User: What is the target?

Advisor: It is RecR, a recombination protein involved in bacterial DNA repair, here from Candidatus Nomurabacteria. The sequence may cover just one domain.

User: Here is the target: MDSIEKLAEIFKEFPGIGERQARRFVYFLMFKNGEYANNLSKLILELKKSASQCKECFKFFLSEKTKNGLCEICGNPNADSSMLMIVEKDSDLESIQKSHVYHGKYFILGGLVPIVEKNTKSRVRISELQEKIKREEKNGLKEIILAFSISPQGDHTDTYVQIFVKNWA

And the starting design, a 73-residue minibinder: QRRPGLQIIIISPDPRGPIIAAPKDGRLFLALPDGSAIEVASKEEARRRAEEYPKDDPEAFERRREAARRVLQ

Here is the predicted structure of the unmutated complex.
Amino acid sequence: MDSIEKLAEIFKEFPGIGERQARRFVYFLMFKNGEYANNLSKLILELKKSASQCKECFKFFLSEKTKNGLCEICGNPNADSSMLMIVEKDSDLESIQKSHVYHGKYFILGGLVPIVEKNTKSRVRISELQEKIKREEKNGLKEIILAFSISPQGDHTDTYVQIFVKNWA
Amino acid sequence: QRRPGLQIIIISPDPRGPIIAAPKDGRLFLALPDGSAIEVASKEEARRRAEEYPKDDPEAFERRREAARRVLQ
Repeated sequence: MDSIEKLAEIFKEFPGIGERQARRFVYFLMFKNGEYANNLSKLILELKKSASQCKECFKFFLSEKTKNGLCEICGNPNADSSMLMIVEKDSDLESIQKSHVYHGKYFILGGLVPIVEKNTKSRVRISELQEKIKREEKNGLKEIILAFSISPQGDHTDTYVQIFVKNWA
Repeated sequence: QRRPGLQIIIISPDPRGPIIAAPKDGRLFLALPDGSAIEVASKEEARRRAEEYPKDDPEAFERRREAARRVLQ
């Protein structure tokens, strides 16, 4: 595979990006000068070097902003430990956080539960969620908030997690 | 062995979207901006009904959450 094909295959992995748009990105990069391309590469590498994943909620954050491996939310002593909101991905958390209506803790599941499932644990953080709920019950957890997309897969994930939480013991 | 059950509330990722109480019997209740709640058949029905609500009242989030909690008591 040549460089055009290699880059297009990578861009096709981006959310919402198909073959046609991926190739548009590649030709755009070919049009831009070398300084543009060098800066893009540098910023990507800098992002990867500085990004960390919170050990409690699995949110990505810039490690320079906090300490102890916790994101700004999990490291905030004012976060309400009686509530845990479970979301699919980082952007869902960010949407709710920007509204300033919720002050509890979060957990990023990392995906939706497939309707025809096999190896659900390898796709989403079910085991990690179990351990998080177990720990938070000791800290007074009373309320689980399920915040998945309104879609067949999101509804299936709601049901799966509800059954899982109800049968936790 | 026996534990007080965790309360489960369902929302959309949009904080202005529906807030739904999910008691253990499997019913779903949509919390309304006025602090009441109504039974709904699905999250999709809840979303359709919530489209009629004002979107610019952040304090309504807490009122709807409290309504959902009352359903779960």

Where is the site?

Advisor: It centres on the target's strand from Glu143 to Ala147, which pairs with the binder's first strand. The target's following loop and nearby helices surround it. All the structures and binding changes here are computed by a model that evaluates predicted interfaces, and none is measured. Edited residues are always the binder's, and their contact partners the target's.

User: The first variant combines Ile9Val and Pro13Leu. Strand residue Ile9 touches Glu143 and makes backbone hydrogen bonds with Ile144 and Leu146. Pro13, in the next loop, rests against Asp92, Ala147, Phe148 and Ser149. Is stronger binding predicted than for the starting design?

Advisor: No, predicted binding weakens greatly, and no reliable bound arrangement emerges. Leucine may crowd the space that proline fills, but the two edits cannot be separated.

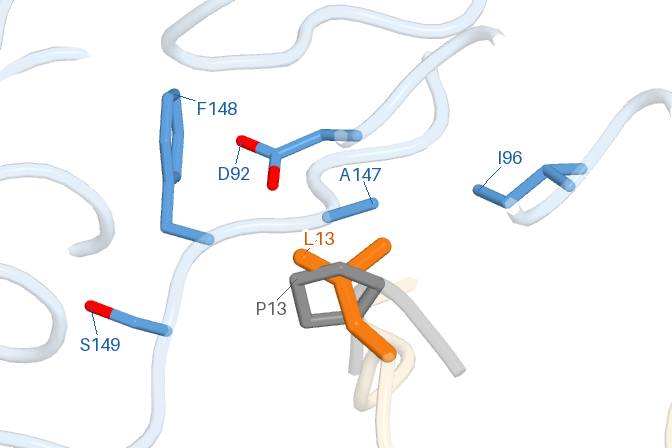
Pro13Leu near target Asp92, Ala147, Phe148 and Ser149, with the old side chain gray, the new one orange and target residues blue. Dashes in these pictures mark polar contacts in a single prediction; the text goes by what most predictions agree on, which may be fewer bonds.

User: Ile11, on the same strand, contacts Met85, Ile145 and Ala147, and its backbone bonds to Leu146. Is Ile11Val likely to reinforce the interaction?

Advisor: No, it is likely left about as is. Valine loses Met85 but keeps the rest, so a smaller branched hydrophobic residue seems sufficient. The starting design stays.

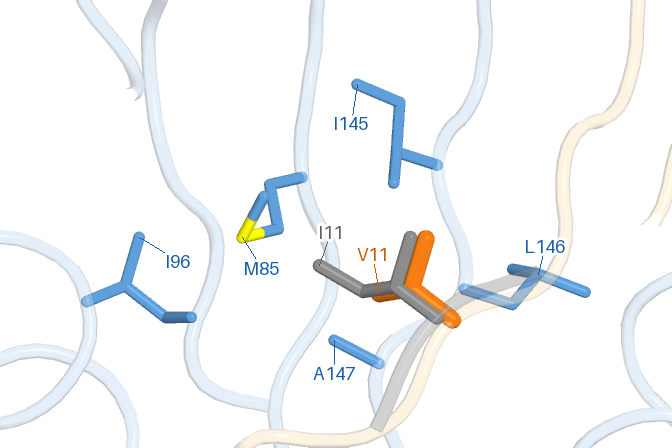
Ile11Val beside target Met85, Ile145, Leu146 and Ala147.

User: Ile9 lies against Glu143, while Pro58, in the second helix, only grazes Val101. Characterise the predicted outcome of Ile9Glu with Pro58Trp.

Advisor: Severely impaired binding, with no trustworthy placement of the binder. Glutamate might repel Glu143, though the bulky tryptophan could also be responsible.

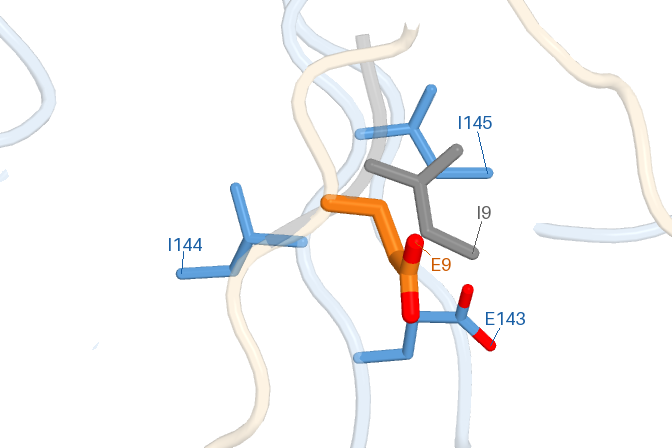
Ile9Glu near target Glu143, Ile144 and Ile145.

User: In the first helix, Lys43 forms salt bridges with Asp155 and Asp158, and Arg47 leans on Ile150. What are Lys43Val and Arg47Ser predicted to do to the strength of the complex?

Advisor: They weaken it. Val43 hardly reaches the aspartates, Ser47 has no lasting partner, and the binder's Pro15 loses Ile96. Removing positive charge beside an acidic patch is a plausible cause, though neither edit is isolated.

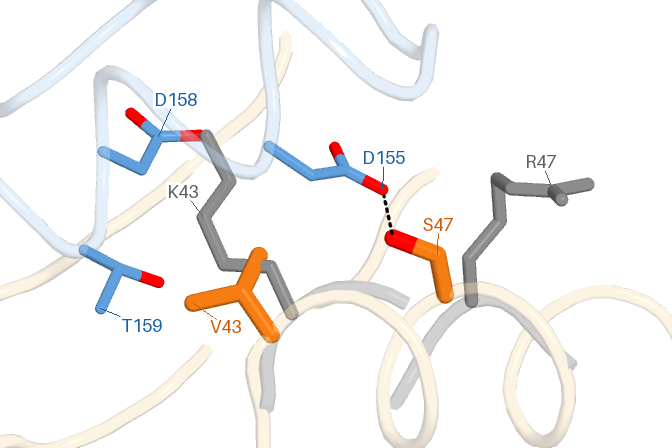
Lys43Val and Arg47Ser near target Asp155, Asp158 and Thr159, with the old binder overlaid on the new pose.

User: Describe the change in predicted affinity from Lys43Asp alone, which replaces that same salt-bridging lysine.

Advisor: Predicted affinity falls. Asp43 puts negative charge close to Asp155 and Asp158, so attraction probably becomes repulsion. The binder's Pro18 gains contact with Ile150, while its Ile9 loses Glu143.

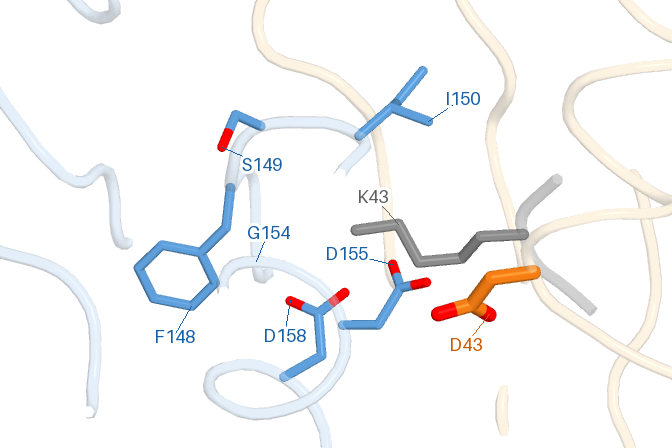
Lys43Asp near target Ile150, Asp155 and Asp158.

User: Arg3, in the opening loop, forms a salt bridge with Glu137. Does Arg3Ser bring stronger predicted binding than the best design so far?

Advisor: No, it roughly matches it. Serine gives up the bridge but touches and hydrogen-bonds to Trp168. Either that compensates or the bridge contributes little. The edit is not kept.

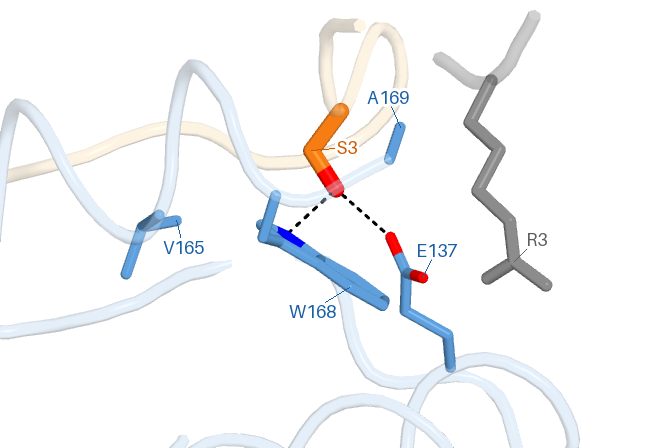
Arg3Ser near target Glu137 and Trp168, with the old binder overlaid on the new pose.

User: Strand residue Ile8 sits among Leu146, Gln162, Val165 and Lys166, and Phe61 in the second helix meets Val101. Are Ile8Leu and Phe61Arg likely to reinforce the interaction?

Advisor: No, it likely stays much the same. Leu8 trades Val165 for Ile144, and Arg61 only brushes Val101. The binder's Pro15 also loses Ile96 and Ser99, and its Arg65 loses Met83. These outlying contacts may matter little while position 8 stays hydrophobic. The starting design still stands.

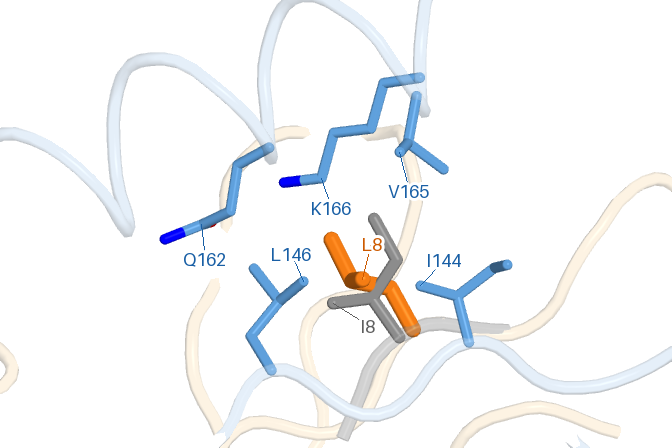
Ile8Leu among target Ile144, Leu146, Gln162, Val165 and Lys166.

User: Neither Asp56, in a loop, nor Ala60, in the second helix, has a persistent contact with the target. Characterise the predicted outcome of Asp56Leu with Ala60Ser.

Advisor: Improved binding, making this the best design so far, and both edits carry forward. Neither new residue engages the target, and the binder's Pro13 loses Ala147, so the contacts do not explain the gain.

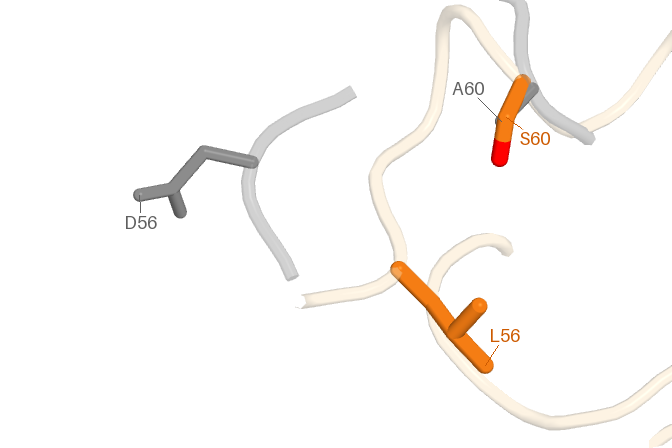
Asp56Leu and Ala60Ser, with the old binder overlaid on the new pose and no target residue near enough to draw.

User: Loop residue Ser12 touches Ile150. Lys43 now bridges to Asp158 and hydrogen-bonds to Thr159 and the Asp155 backbone. What are Ser12Tyr and Lys43Arg expected to do to the strength of the complex?

Advisor: They weaken it. Tyr12 still touches Ile150. Arg43 bridges both aspartates and bonds to the backbone of Phe148 and Gly154, while the binder's Arg47 loses a bridge to Asp155. Keeping the positive charge is not enough here, and either larger side chain might fit poorly.

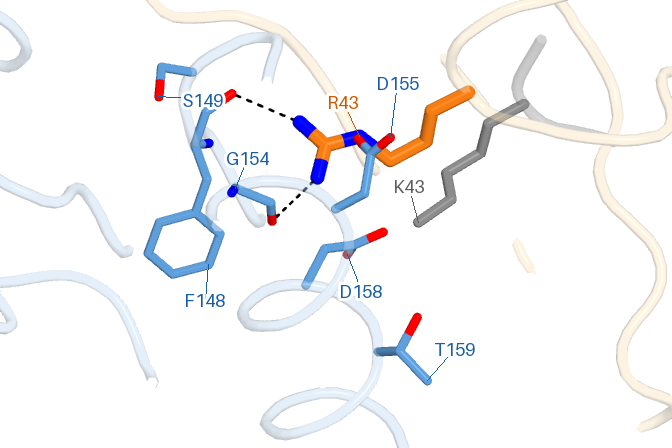
Lys43Arg near target Phe148, Gly154, Asp155, Asp158 and Thr159.

User: Ile11 lies against Met85, Ile145 and Ala147, and Lys43 has its polar contacts around Asp158. Describe the change in predicted affinity from Ile11Lys with Lys43Leu.

Advisor: Predicted affinity falls steeply. Lys11 keeps those neighbours and adds a backbone bond to Phe148, but brings charge into hydrophobic surroundings. Leu43 touches Asp155 without any salt bridge or hydrogen bond. Both mismatches could contribute, despite added contacts at binder positions 10, 13 and 18.

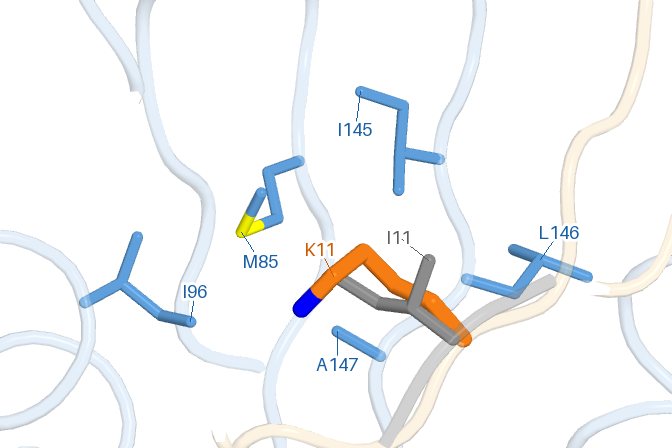
Ile11Lys beside target Met85, Ile145, Leu146 and Ala147.

User: Asp14, in the loop after the strand, makes only slight contact with Ile96. Does Asp14Glu give stronger predicted binding than the best design so far?

Advisor: No, predicted binding weakens sharply. Glu14 is just as marginal against Ile96, and the binder's Lys43 loses its bond to the Asp155 backbone. That hardly explains so large a drop. Perhaps the shorter aspartate helps shape the loop.

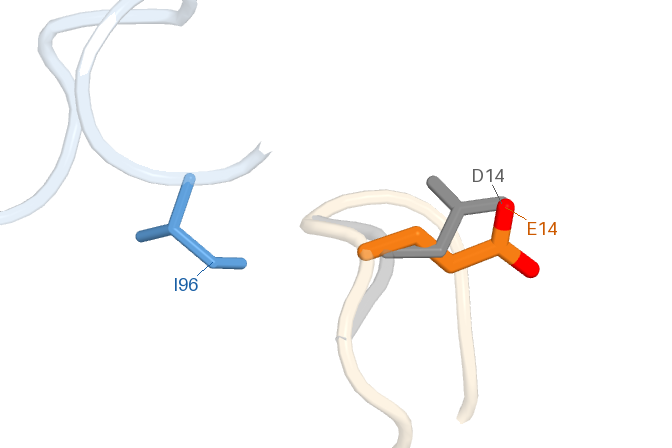
Asp14Glu near target Ile96.

User: Leu6, just before the strand, nestles against Leu141, Lys142 and Ile144. Arg65, in the second helix, touches Met83 and bridges to Glu143. Are Leu6Ile and Arg65Glu likely to reinforce the interaction?

Advisor: No, it is likely left about as is, and neither edit is kept. Ile6 shifts to Glu143 and Ile144, and Glu65 sits near the like-charged Glu143. The Arg65 bridge seems dispensable, unless the isoleucine offsets its loss.

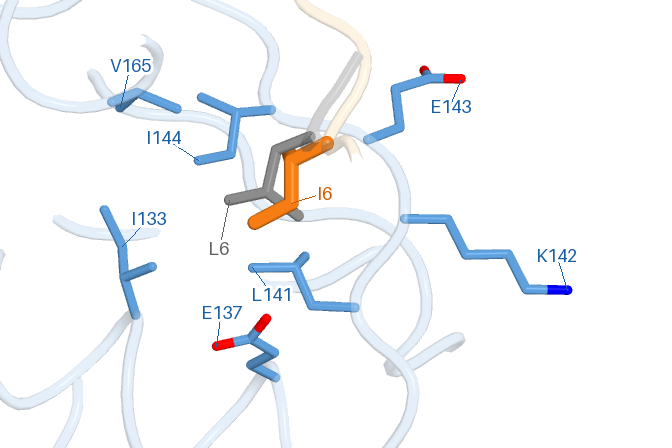
Leu6Ile near target Leu141, Lys142, Glu143 and Ile144.

User: Strand residue Ile10 currently only skims Leu146, Asp158 and Gln162. Characterise the predicted outcome of Ile10Leu.

Advisor: Improved binding, and the edit joins the best design so far. Leu10 settles against Leu146, perhaps because branching farther from the backbone suits that surface. The binder's Lys43 gains Ile150 and moves its backbone partner from Asp155 to Phe148, while its Arg47 loses the Asp155 bridge.

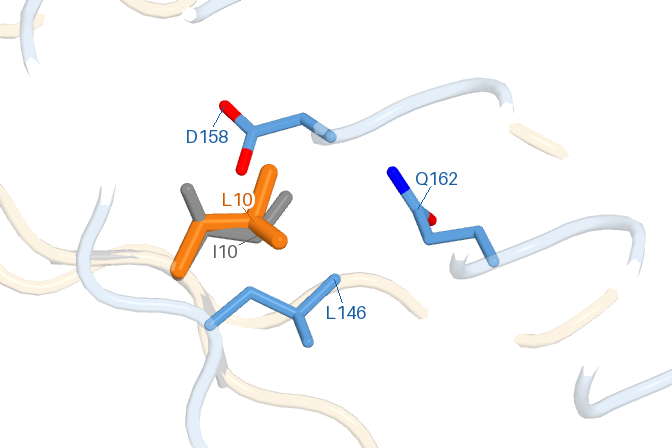
Ile10Leu beside target Leu146, Asp158 and Gln162.

User: Leu6 now contacts Leu141 and Lys142. What is Leu6Gln predicted to do to the strength of the complex?

Advisor: It weakens it. Gln6 leaves both partners and merely grazes Ala169. Since the variant with isoleucine holds up, this spot probably prefers a hydrophobic side chain.

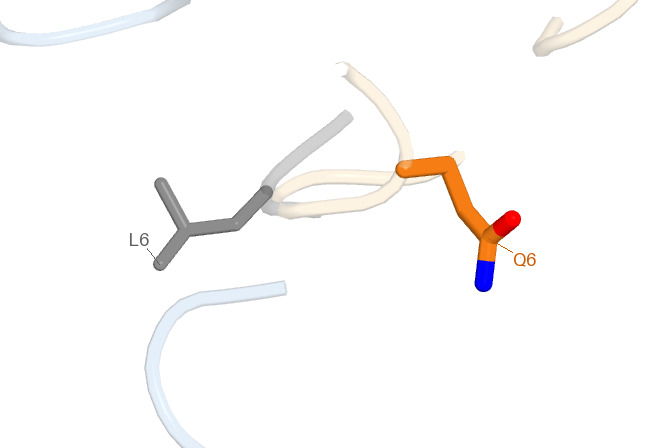
Leu6Gln, with the old binder overlaid on the new pose and no target residue near enough to draw.

User: Lys43 now touches Ile150, bonds to the Phe148 backbone and bridges to Asp158. Describe the change in predicted affinity from Lys43Glu.

Advisor: Predicted affinity falls. Glu43 lies against Asp155 and Asp158 and probably repels them, as aspartate appears to. New contacts at binder positions 6, 8 and 10 do not make up the difference.

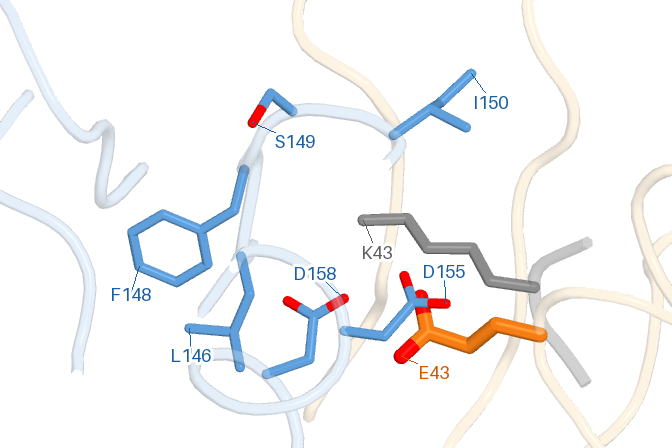
Lys43Glu near target Phe148, Ile150, Asp155 and Asp158.

User: Strand residue Gln7 makes backbone bonds with Lys142 and Ile144, and loop residue Asp57 has no regular partner. Do Gln7Arg and Asp57Ser bring stronger predicted binding than the best design so far?

Advisor: Yes, stronger binding is predicted, and both carry forward. Arg7 keeps the backbone bonds and forms a salt bridge with Glu143, which the binder's Arg69 releases. Ser57 stays clear of the target. A bridge from the paired strand may be better placed, but neither edit can be credited alone.

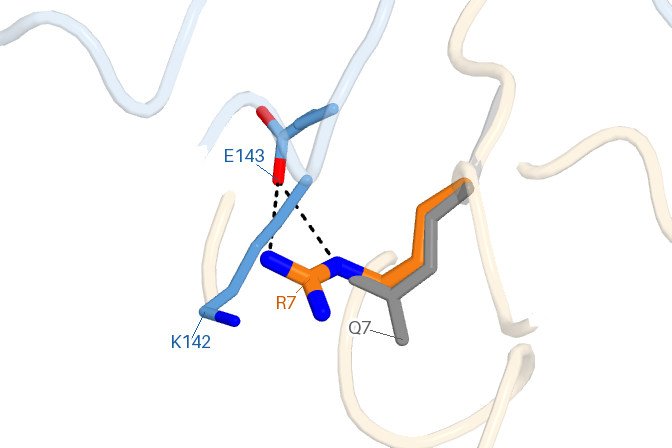
Gln7Arg beside target Lys142 and Glu143.

User: Pro13 now rests against Asp92 and Phe148. Is Pro13Ala likely to reinforce the interaction?

Advisor: No, it is likely undermined badly. Ala13 keeps only Asp92. The binder's Ile11 loses its backbone bond to Phe148 and its Ile9 loses Ile145, although its Arg69 regains Glu143. Proline's rigid ring may hold the end of the strand in place, which also fits the earlier leucine variant.

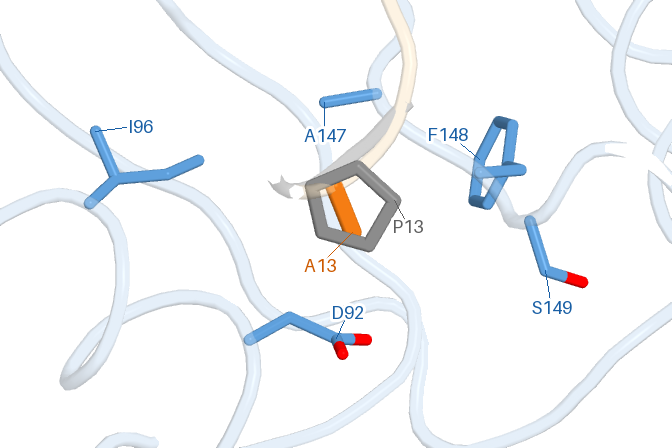
Pro13Ala near target Asp92, Ala147, Phe148 and Ser149.

User: Pro15, in the same loop, touches Ser99. Characterise the predicted outcome of Pro15Val.

Advisor: Essentially unchanged binding, so the edit is not kept. Val15 reaches Ile96 and Val101 as well as Ser99. These extra contacts may be worth little, or may just offset lost rigidity.

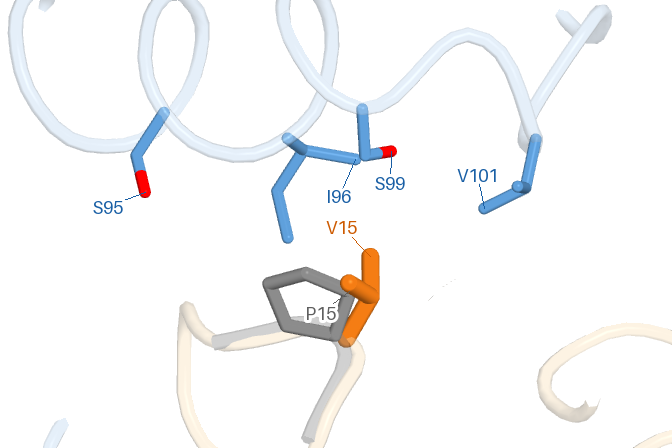
Pro15Val near target Ile96, Ser99 and Val101.

User: Which design is best overall?

Advisor: The one carrying Gln7Arg, Ile10Leu, Asp56Leu, Asp57Ser and Ala60Ser. It is predicted to bind far better than the starting design, and its interface is modelled with confidence.

Its sequence is: QRRPGLRIILISPDPRGPIIAAPKDGRLFLALPDGSAIEVASKEEARRRAEEYPKLSPESFERRREAARRVLQ

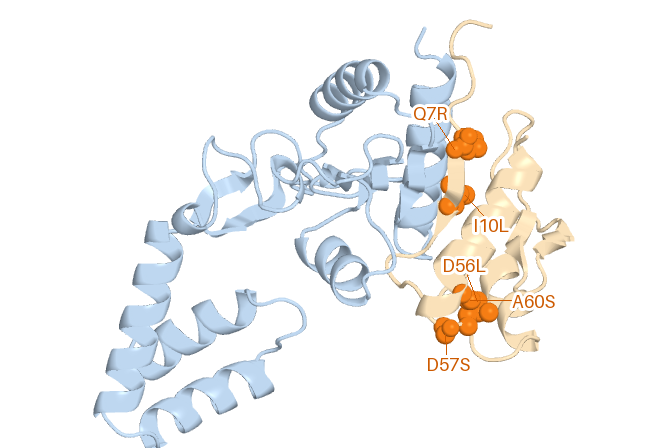
The final complex, with the target pale blue, the binder pale orange and side chains that differ from the start as orange spheres.

User: What does this target want from a binder?

Advisor: The predictions favor a strand, binder positions 7 to 11, whose backbone pairs with the target's Lys142, Ile144, Leu146 and Phe148. Its side chains are mostly hydrophobic: isoleucine or leucine at 8, isoleucine at 9, leucine at 10, and isoleucine or valine at 11. Position 6 also suits a hydrophobic residue, while arginine at 7 complements the target's Glu143, though it appears only alongside another edit.

Beyond the strand, they favor keeping the binder's Pro13 and Asp14, and its Lys43 facing the target's Asp155 and Asp158. Binder positions 3, 15, 61 and 65 look more tolerant. The edits at 56, 57 and 60 accompany predicted gains with no direct contact to explain them.

They argue against acids at 43, glutamine at 6, alanine at 13 and glutamate at 14. Charge at 9 or 11 and uncharged residues at 43 also look risky, on the weaker evidence of paired edits.